Changing a nanobody against a Clostridium septicum ASCH domain protein

A loop leucine, next to an isoleucine, marked the site where a nanobody was modelled on the ASCH domain-containing protein of Clostridium septicum. All structures and binding outcomes described here were predicted by computation, and none came from an assay.

The target sequence: MVHIMKLNEREFENILFNNKILEVRLNDKKRRNIKPGDKIVFHKKNIILETIKVKVIRTYEFRTFNDVYSNFQSKLFGYPEKDKKQMLDLIYSIYTTKEEMYNGVKVIKFYII

The starting nanobody: QVQLQESGGGLVQAGGSLRLSCTTSGLTDDDFLMSWFRQAPGEEREFVGAIILIVDSTDYADSVKGRFTISRDNAKNTFYLQMNSLKTEDTAVYYCAAVRMPTKKRRRPTFYWGQGTQVTVSS

A model of the two together, with the target as the first chain:
Amino acid sequence: MVHIMKLNEREFENILFNNKILEVRLNDKKRRNIKPGDKIVFHKKNIILETIKVKVIRTYEFRTFNDVYSNFQSKLFGYPEKDKKQMLDLIYSIYTTKEEMYNGVKVIKFYII
Amino acid sequence: QVQLQESGGGLVQAGGSLRLSCTTSGLTDDDFLMSWFRQAPGEEREFVGAIILIVDSTDYADSVKGRFTISRDNAKNTFYLQMNSLKTEDTAVYYCAAVRMPTKKRRRPTFYWGQGTQVTVSS
Repeated sequence: MVHIMKLNEREFENILFNNKILEVRLNDKKRRNIKPGDKIVFHKKNIILETIKVKVIRTYEFRTFNDVYSNFQSKLFGYPEKDKKQMLDLIYSIYTTKEEMYNGVKVIKFYII
Repeated sequence: QVQLQESGGGLVQAGGSLRLSCTTSGLTDDDFLMSWFRQAPGEEREFVGAIILIVDSTDYADSVKGRFTISRDNAKNTFYLQMNSLKTEDTAVYYCAAVRMPTKKRRRPTFYWGQGTQVTVSS
């Protein structure tokens, strides 16, 4: 299966230039359908021409973002300069704790094909 | 070898319609997206719209949303730009472009351009 997902500019550039191999999202209905072996087409938000295709190696499910950043180094998300608190501050600027509690969290491990 | 050729340009009155064609070879849906750009005299090339082939997903510049539509005919290896409700500011040379997505070894997209076709919208 091939999925399409948007990334902000920094996250997209992290895949290309900062060795990002993990993406974290709420584990909503759309994300629950992503399986190992699937492909993801990422593009920059509002810039369809900036597009990259990746293959899913593995997925992980967690209850909280805190659990995610306890189990994976920030460099794997493309942020070698950030510690856990900084990563949590970043992700909670995007998602609420209510959304986190309702959906849980999914981590997608991938590589550029 | 990637090859692109535009056709279907011409003179049309404002409010009219025109369909451009881009005949292609050397593309795969897995590795490419297709796009249209335009360039008025003395201006830089401007994005018009694109289609990500593997997921059949389209997007357009705000200036043309609702008026222009990208489609394809796989049997003819041809992409189309249907332009409706044309305005004088749509006057430009229109280019189709194939964009090869980045790979593990090549971390930048590669653009392949056609030669262009002139569209002139008269008042």

Residues are numbered sequentially along each chain, not by an antibody scheme. That leucine, target L49, lay against binder L33 of CDR1 and the framework residues F37 and F47. The binder's CDR2 covered target I48 and the strand residues V2, I4 and V41, while CDR3 reached the target's helical L16 and F17.

Round 1 tried D30N/R108L. In CDR1, D30 made a backbone hydrogen bond with target K53, and in CDR3, R108 rested on target F17. The modelled interface deteriorated sharply, leaving no reliable binding arrangement. Each change removed a charge, but their effects could not be separated.

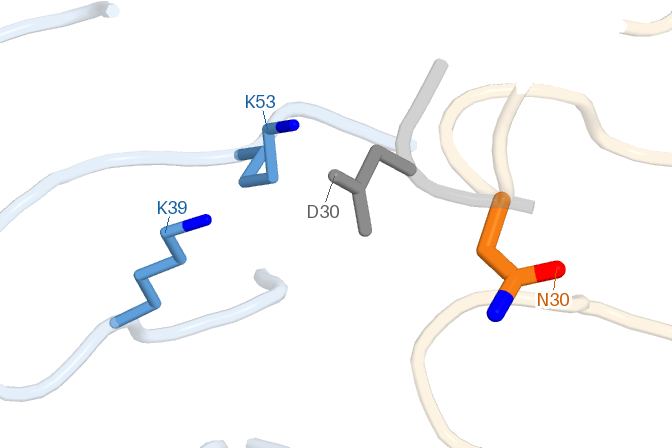
D30N near target K39 and K53, overlaid on the parent's pose, with the old side chain gray, the new one orange and target residues blue. Here and below, any dashes link polar atoms that lie close in one sampled model; the discussion ignores those that don't recur across predictions.

Round 2, I52Y/R108E, changed R108 along with I52, a CDR2 residue touching target V41 and I48. The pair was computed to be highly unfavorable, and the nanobody could not be placed with confidence. Tyrosine may have been too bulky, or glutamate a poor partner for target F17.

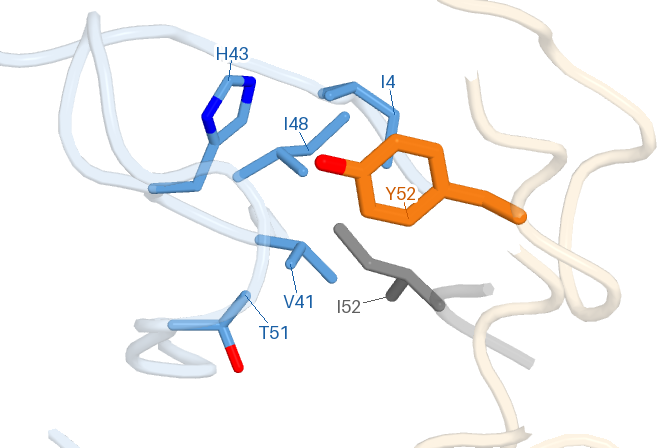
I52Y among target I4, V41, H43, I48 and T51.

Round 3 introduced S57L/V99H. S57 in CDR2 only grazed target I4 and I48, as V99 in CDR3 did target L49. The modelled interface improved, and this became the parent sequence. L57 settled against target I4, while H99 lay against target L49 and hydrogen-bonded to its backbone. Binder I52 also gained contact with target T51. Leucine probably buried more nonpolar surface and histidine satisfied a backbone group, though neither was tested alone.

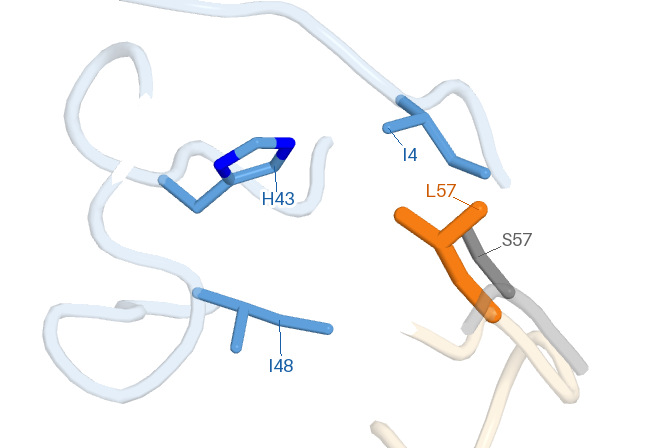
S57L beside target I4, H43 and I48.

In round 4, T58D/R107I replaced a CDR2 threonine that brushed target I48 and a CDR3 arginine that touched target I112 and hydrogen-bonded to the backbone of I15 and L16. The modelled interface deteriorated severely, and no dependable pose emerged. An isoleucine side chain cannot donate those bonds, and aspartate may have been ill-suited to nonpolar surroundings.

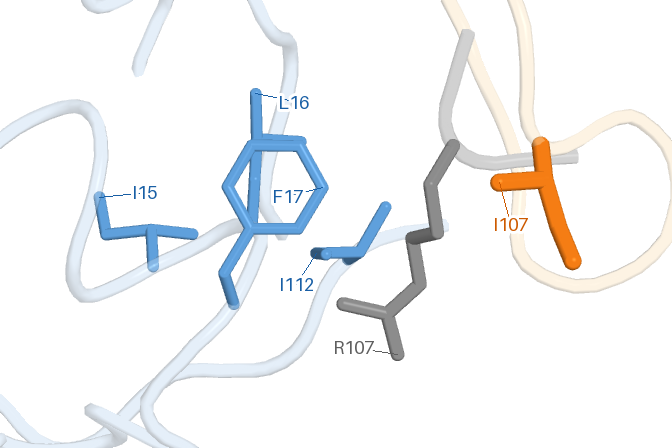
R107I overlaid on the parent's pose, with target I15, L16, F17 and I112.

Round 5 tested L33I/M101L. Binder L33 touched target L49 and T51, and M101 in CDR3 lay along the target strand from T51 to K53. This was computed to be strongly unfavorable. I33 kept only target L49, L101 made just glancing contacts, and binder I52 lost target V41 and T51. Both changes preserved hydrophobicity, so side-chain shape was the likely problem.

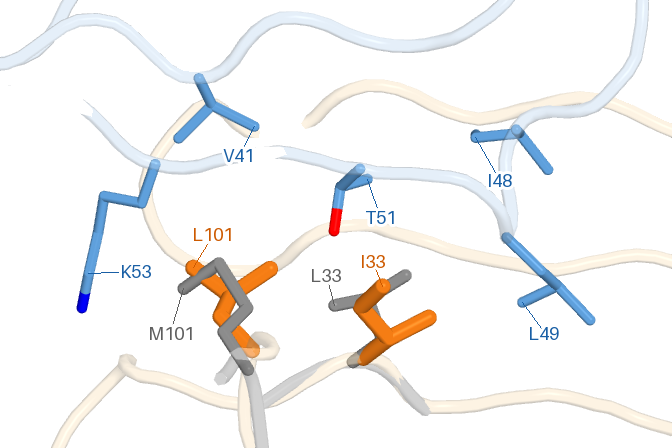
L33I/M101L with target V41, I48, L49, T51 and K53, the parent overlaid on the new pose.

Round 6 made M101L alone, replacing the same strand-hugging methionine. Again the modelled interface deteriorated greatly. Leucine retained only target T51, which binder L33 ceased to touch. In this parent, flexible methionine apparently followed the strand better than a branched side chain.

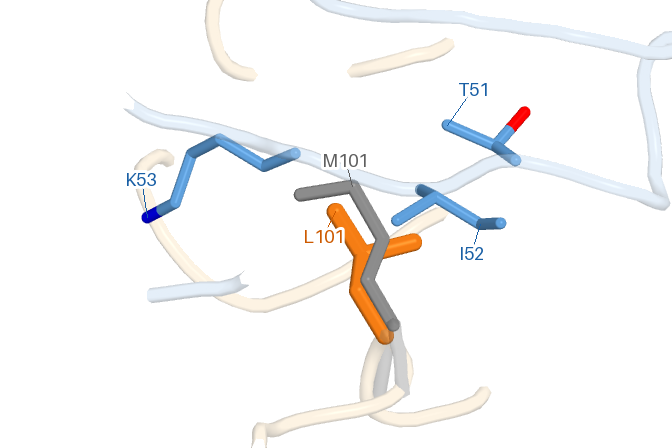
M101L against target T51, I52 and K53.

Round 7 made P102L in CDR3, where proline contacted target L16 and I52. The change was computed to be favorable and entered the parent sequence. L102 touched target F12, L16 and E50 and formed a backbone-to-backbone hydrogen bond with T51. Nearby, binder K104 gained contact with target I112 and a hydrogen bond to N19, although binder D30 lost its bond to target K53. Proline restricts the backbone and lacks an amide hydrogen, so replacing it plausibly let the loop pair with the target strand.

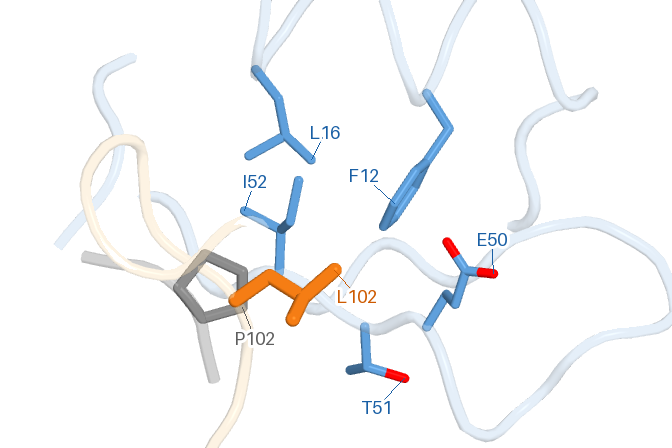
P102L among target F12, L16, E50, T51 and I52.

Round 8, L33Y/L57A, altered one leucine resting on target L49 and T51 and another on target I4. The modelled interface deteriorated drastically, with no trustworthy placement. Crowding by tyrosine, lost surface at alanine, or both could have been responsible.

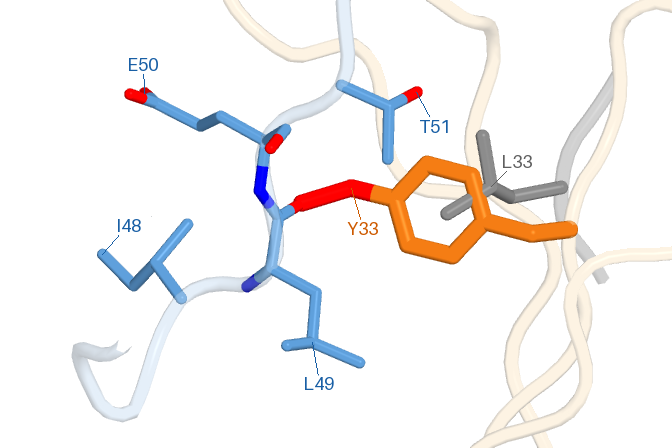
L33Y beside target I48, L49, E50 and T51.

Round 9 combined I52V/I54L in CDR2. Binder I52 touched target V41, I48 and T51, and I54 touched target V2. The modelled interface was essentially unchanged in quality, so the parent sequence stayed. V52 gave up target V41, L54 shifted to target K53, and L57 picked up target I48. The gains and losses seemingly cancelled.

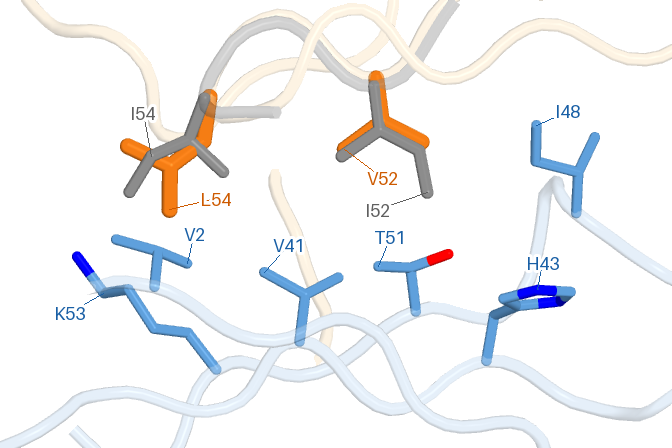
I52V/I54L with target V2, V41, I48, T51 and K53.

Round 10 tried M101L/R107P. By now M101 touched target T51 and K53, and R107 lay on target F17. The modelled interface improved, and both changes joined the parent sequence. The new residues kept those same partners, while contacts elsewhere were lost, including binder L102 with target L16, so contacts did not explain the gain. Proline may have steadied CDR3, and either it or the earlier P102L may have accommodated the leucine that fared poorly in round 6.

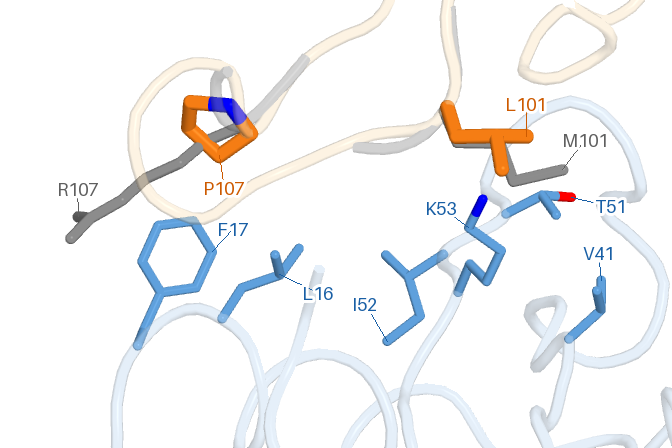
M101L/R107P with target L16, F17, T51, I52 and K53.

Round 11 made I52F/K104Y. Binder I52 sat against target V41, I48 and T51, while K104 touched target L16 and I112 and hydrogen-bonded to N19. The result was computed to be very unfavorable, and its pose was uncertain. As in round 2, a ring at binder position 52 may not have fitted, though losing the lysine could have mattered as much.

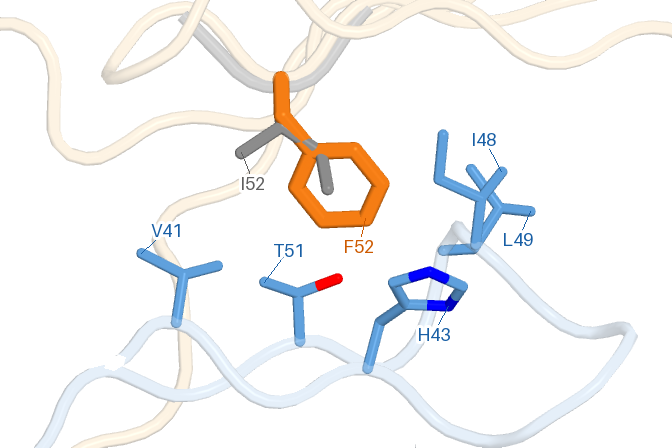
I52F overlaid on the parent's pose, with target V41, H43, I48, L49 and T51.

In round 12, P107Y replaced the proline lying on target F17. The modelled interface deteriorated steeply, and no convincing complex was predicted. A neighboring aromatic ring did not ensure useful stacking, and proline's compactness or backbone constraint probably mattered more.

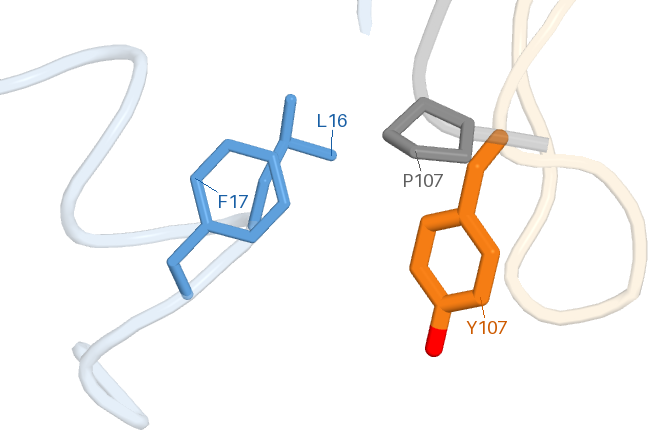
P107Y near target L16 and F17.

Round 13 tested L33E, at a leucine now touching target I48, L49 and T51. This single change was computed to be highly unfavorable and left the binder without a reliable position. Burying a carboxylate against nonpolar side chains would strip away its water with little compensation, a likely cause.

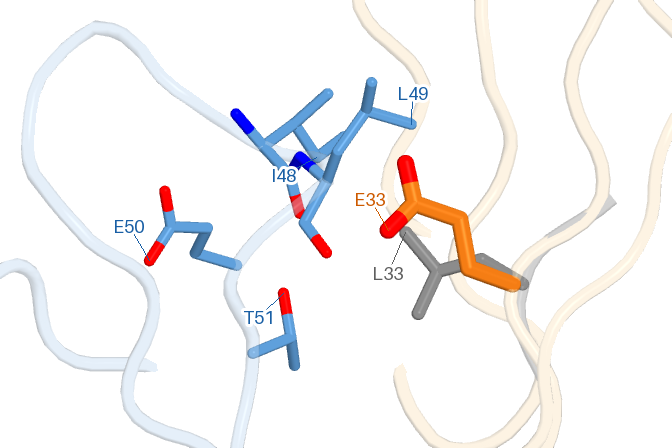
L33E overlaid on the parent's pose, with target I48, L49, E50 and T51.

Round 14 introduced S35R/V55I. S35 in CDR1 scarcely reached target L49, and V55 in CDR2 contacted target V2 and I4. The modelled interface deteriorated heavily, with no credible pose. Both side chains grew and one gained a charge, so crowding or charge burial was plausible.

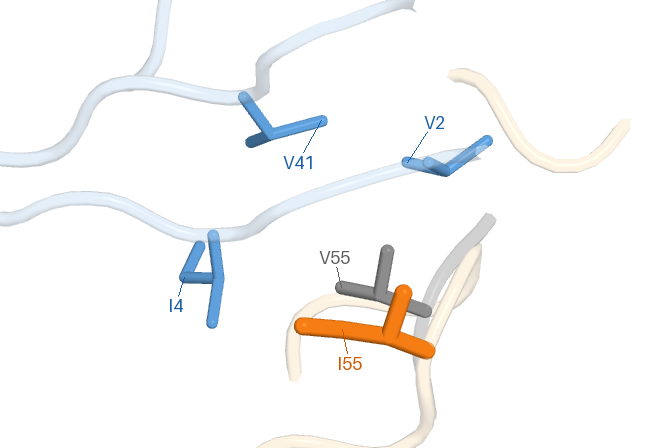
V55I beside target V2, I4 and V41.

Round 15, S35G/K104N, changed the same serine and the lysine spanning target L16, N19 and I112. The pair was computed to be strongly unfavorable. G35 made no lasting contact, N104 kept only target I112, and binder H99 no longer nestled against target L49. Asparagine was probably too short to match lysine's reach, and glycine may have loosened its surroundings.

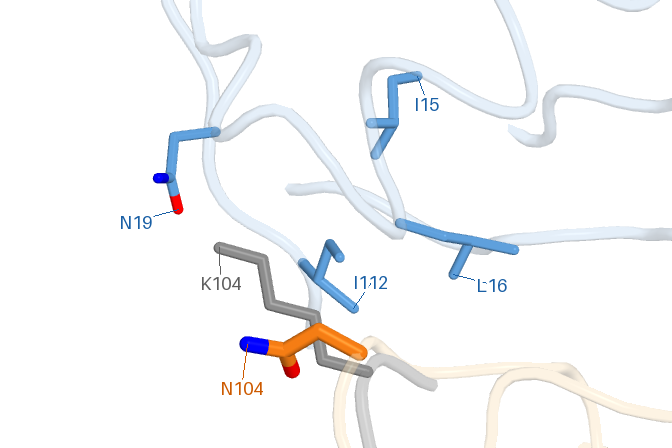
K104N among target I15, L16, N19 and I112.

Round 16 made A50F/D59E in CDR2, where A50 lightly brushed target I48 and L49 and D59 lay against I48. The modelled interface deteriorated greatly. F50 engaged both target residues, but E59 only skimmed target K6 and H43, and binder L33 and I52 both lost target I48. The ring may have gained its contacts by displacing its neighbors.

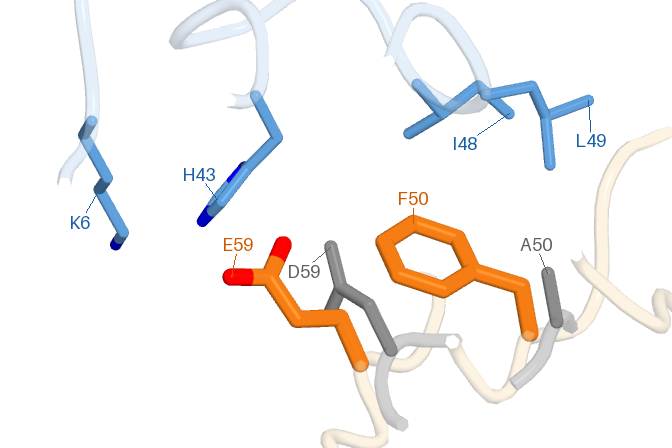
A50F/D59E with target K6, H43, I48 and L49.

Round 17 tried F111V, at a CDR3 residue in marginal contact with target L49. It was computed to be very unfavorable. Valine made no consistent contact, binder H99 lost its hydrogen bond to target L49, and binder L33 lost target I48, despite gains elsewhere. The phenylalanine may have supported the residues around the target loop.

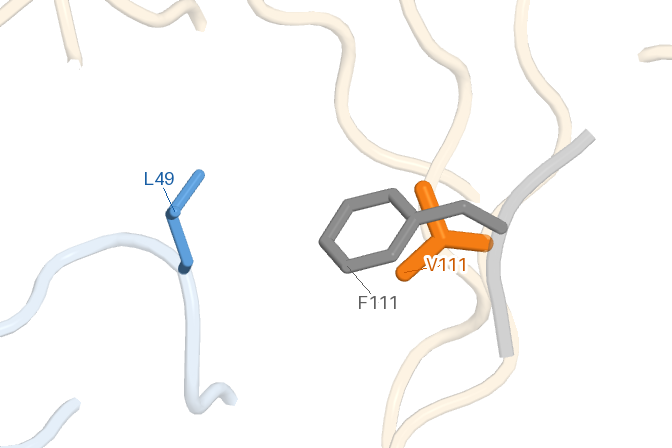
F111V near target L49.

In round 18, L33K/S35K replaced the leucine on target I48, L49 and T51 and the serine at the edge of target L49. The modelled interface deteriorated severely, and placement became unreliable. Together with round 13, this suggested that the patch disfavored charge of either sign.

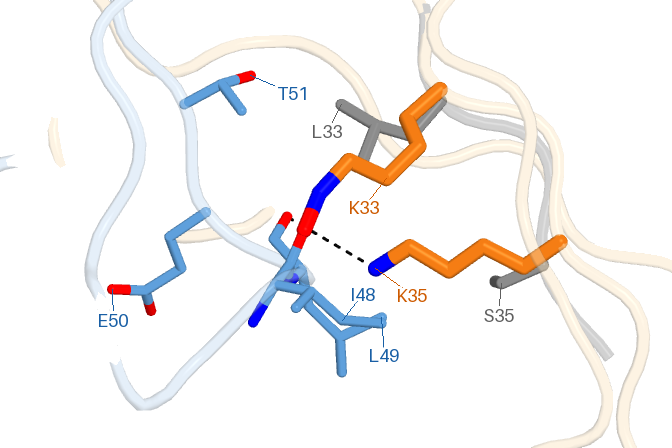
L33K/S35K beside target I48, L49, E50 and T51.

Round 19 tested D59E/P107A, at residues resting on target I48 and F17 respectively. The combination was computed to be highly unfavorable, yielding no dependable pose. Alanine may have relaxed CDR3, or the longer glutamate may have fitted poorly, but neither was isolated.

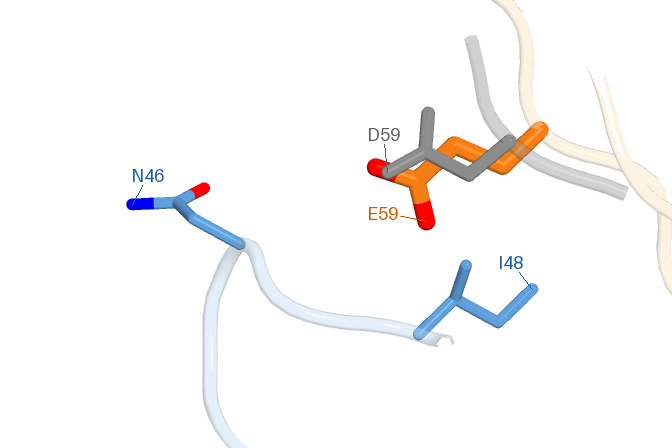
D59E near target N46 and I48.

The best design was the parent sequence from round 10, carrying S57L/V99H/M101L/P102L/R107P. Its interface was confidently modelled and computed to be far more favorable than the starting one.

The final sequence: QVQLQESGGGLVQAGGSLRLSCTTSGLTDDDFLMSWFRQAPGEEREFVGAIILIVDLTDYADSVKGRFTISRDNAKNTFYLQMNSLKTEDTAVYYCAAHRLLTKKRPRPTFYWGQGTQVTVSS

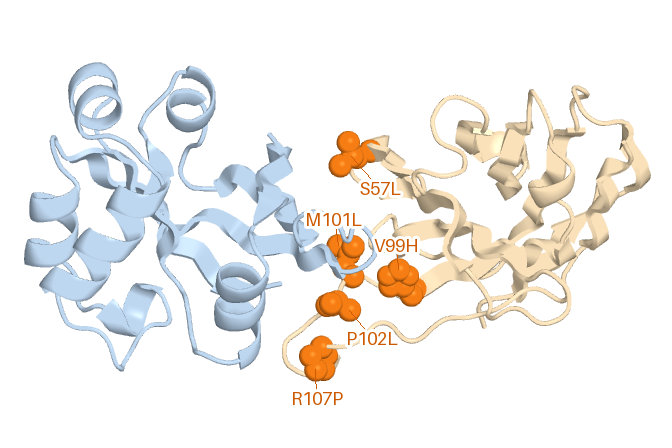
The final complex, with the target pale blue, the binder pale orange and the changed side chains as orange spheres.

The predictions favored a close-fitting, largely nonpolar surround for target I48 and L49, built from binder L33, F47 and I52. D59 lay alongside, H99 bonded to the target backbone, and F111 perhaps gave support. Aliphatic side chains at binder positions 55 and 57 covered target V2 and I4, and binder D31 formed a salt bridge with target K53. In CDR3, the predictions favored leucine at 102 pairing with the backbone of target T51, a long lysine at 104 reaching target N19, and proline at 107 against target F17. Leucine at 101 was favored only in the company of L102 and P107.

The predictions argued against charge at binder position 33, tyrosine at 107 and valine at 111. With less certainty, because the changes came in pairs, they also disfavored aromatic rings at binder positions 33, 50 and 52, long basic side chains at 35, and replacing D59 or K104.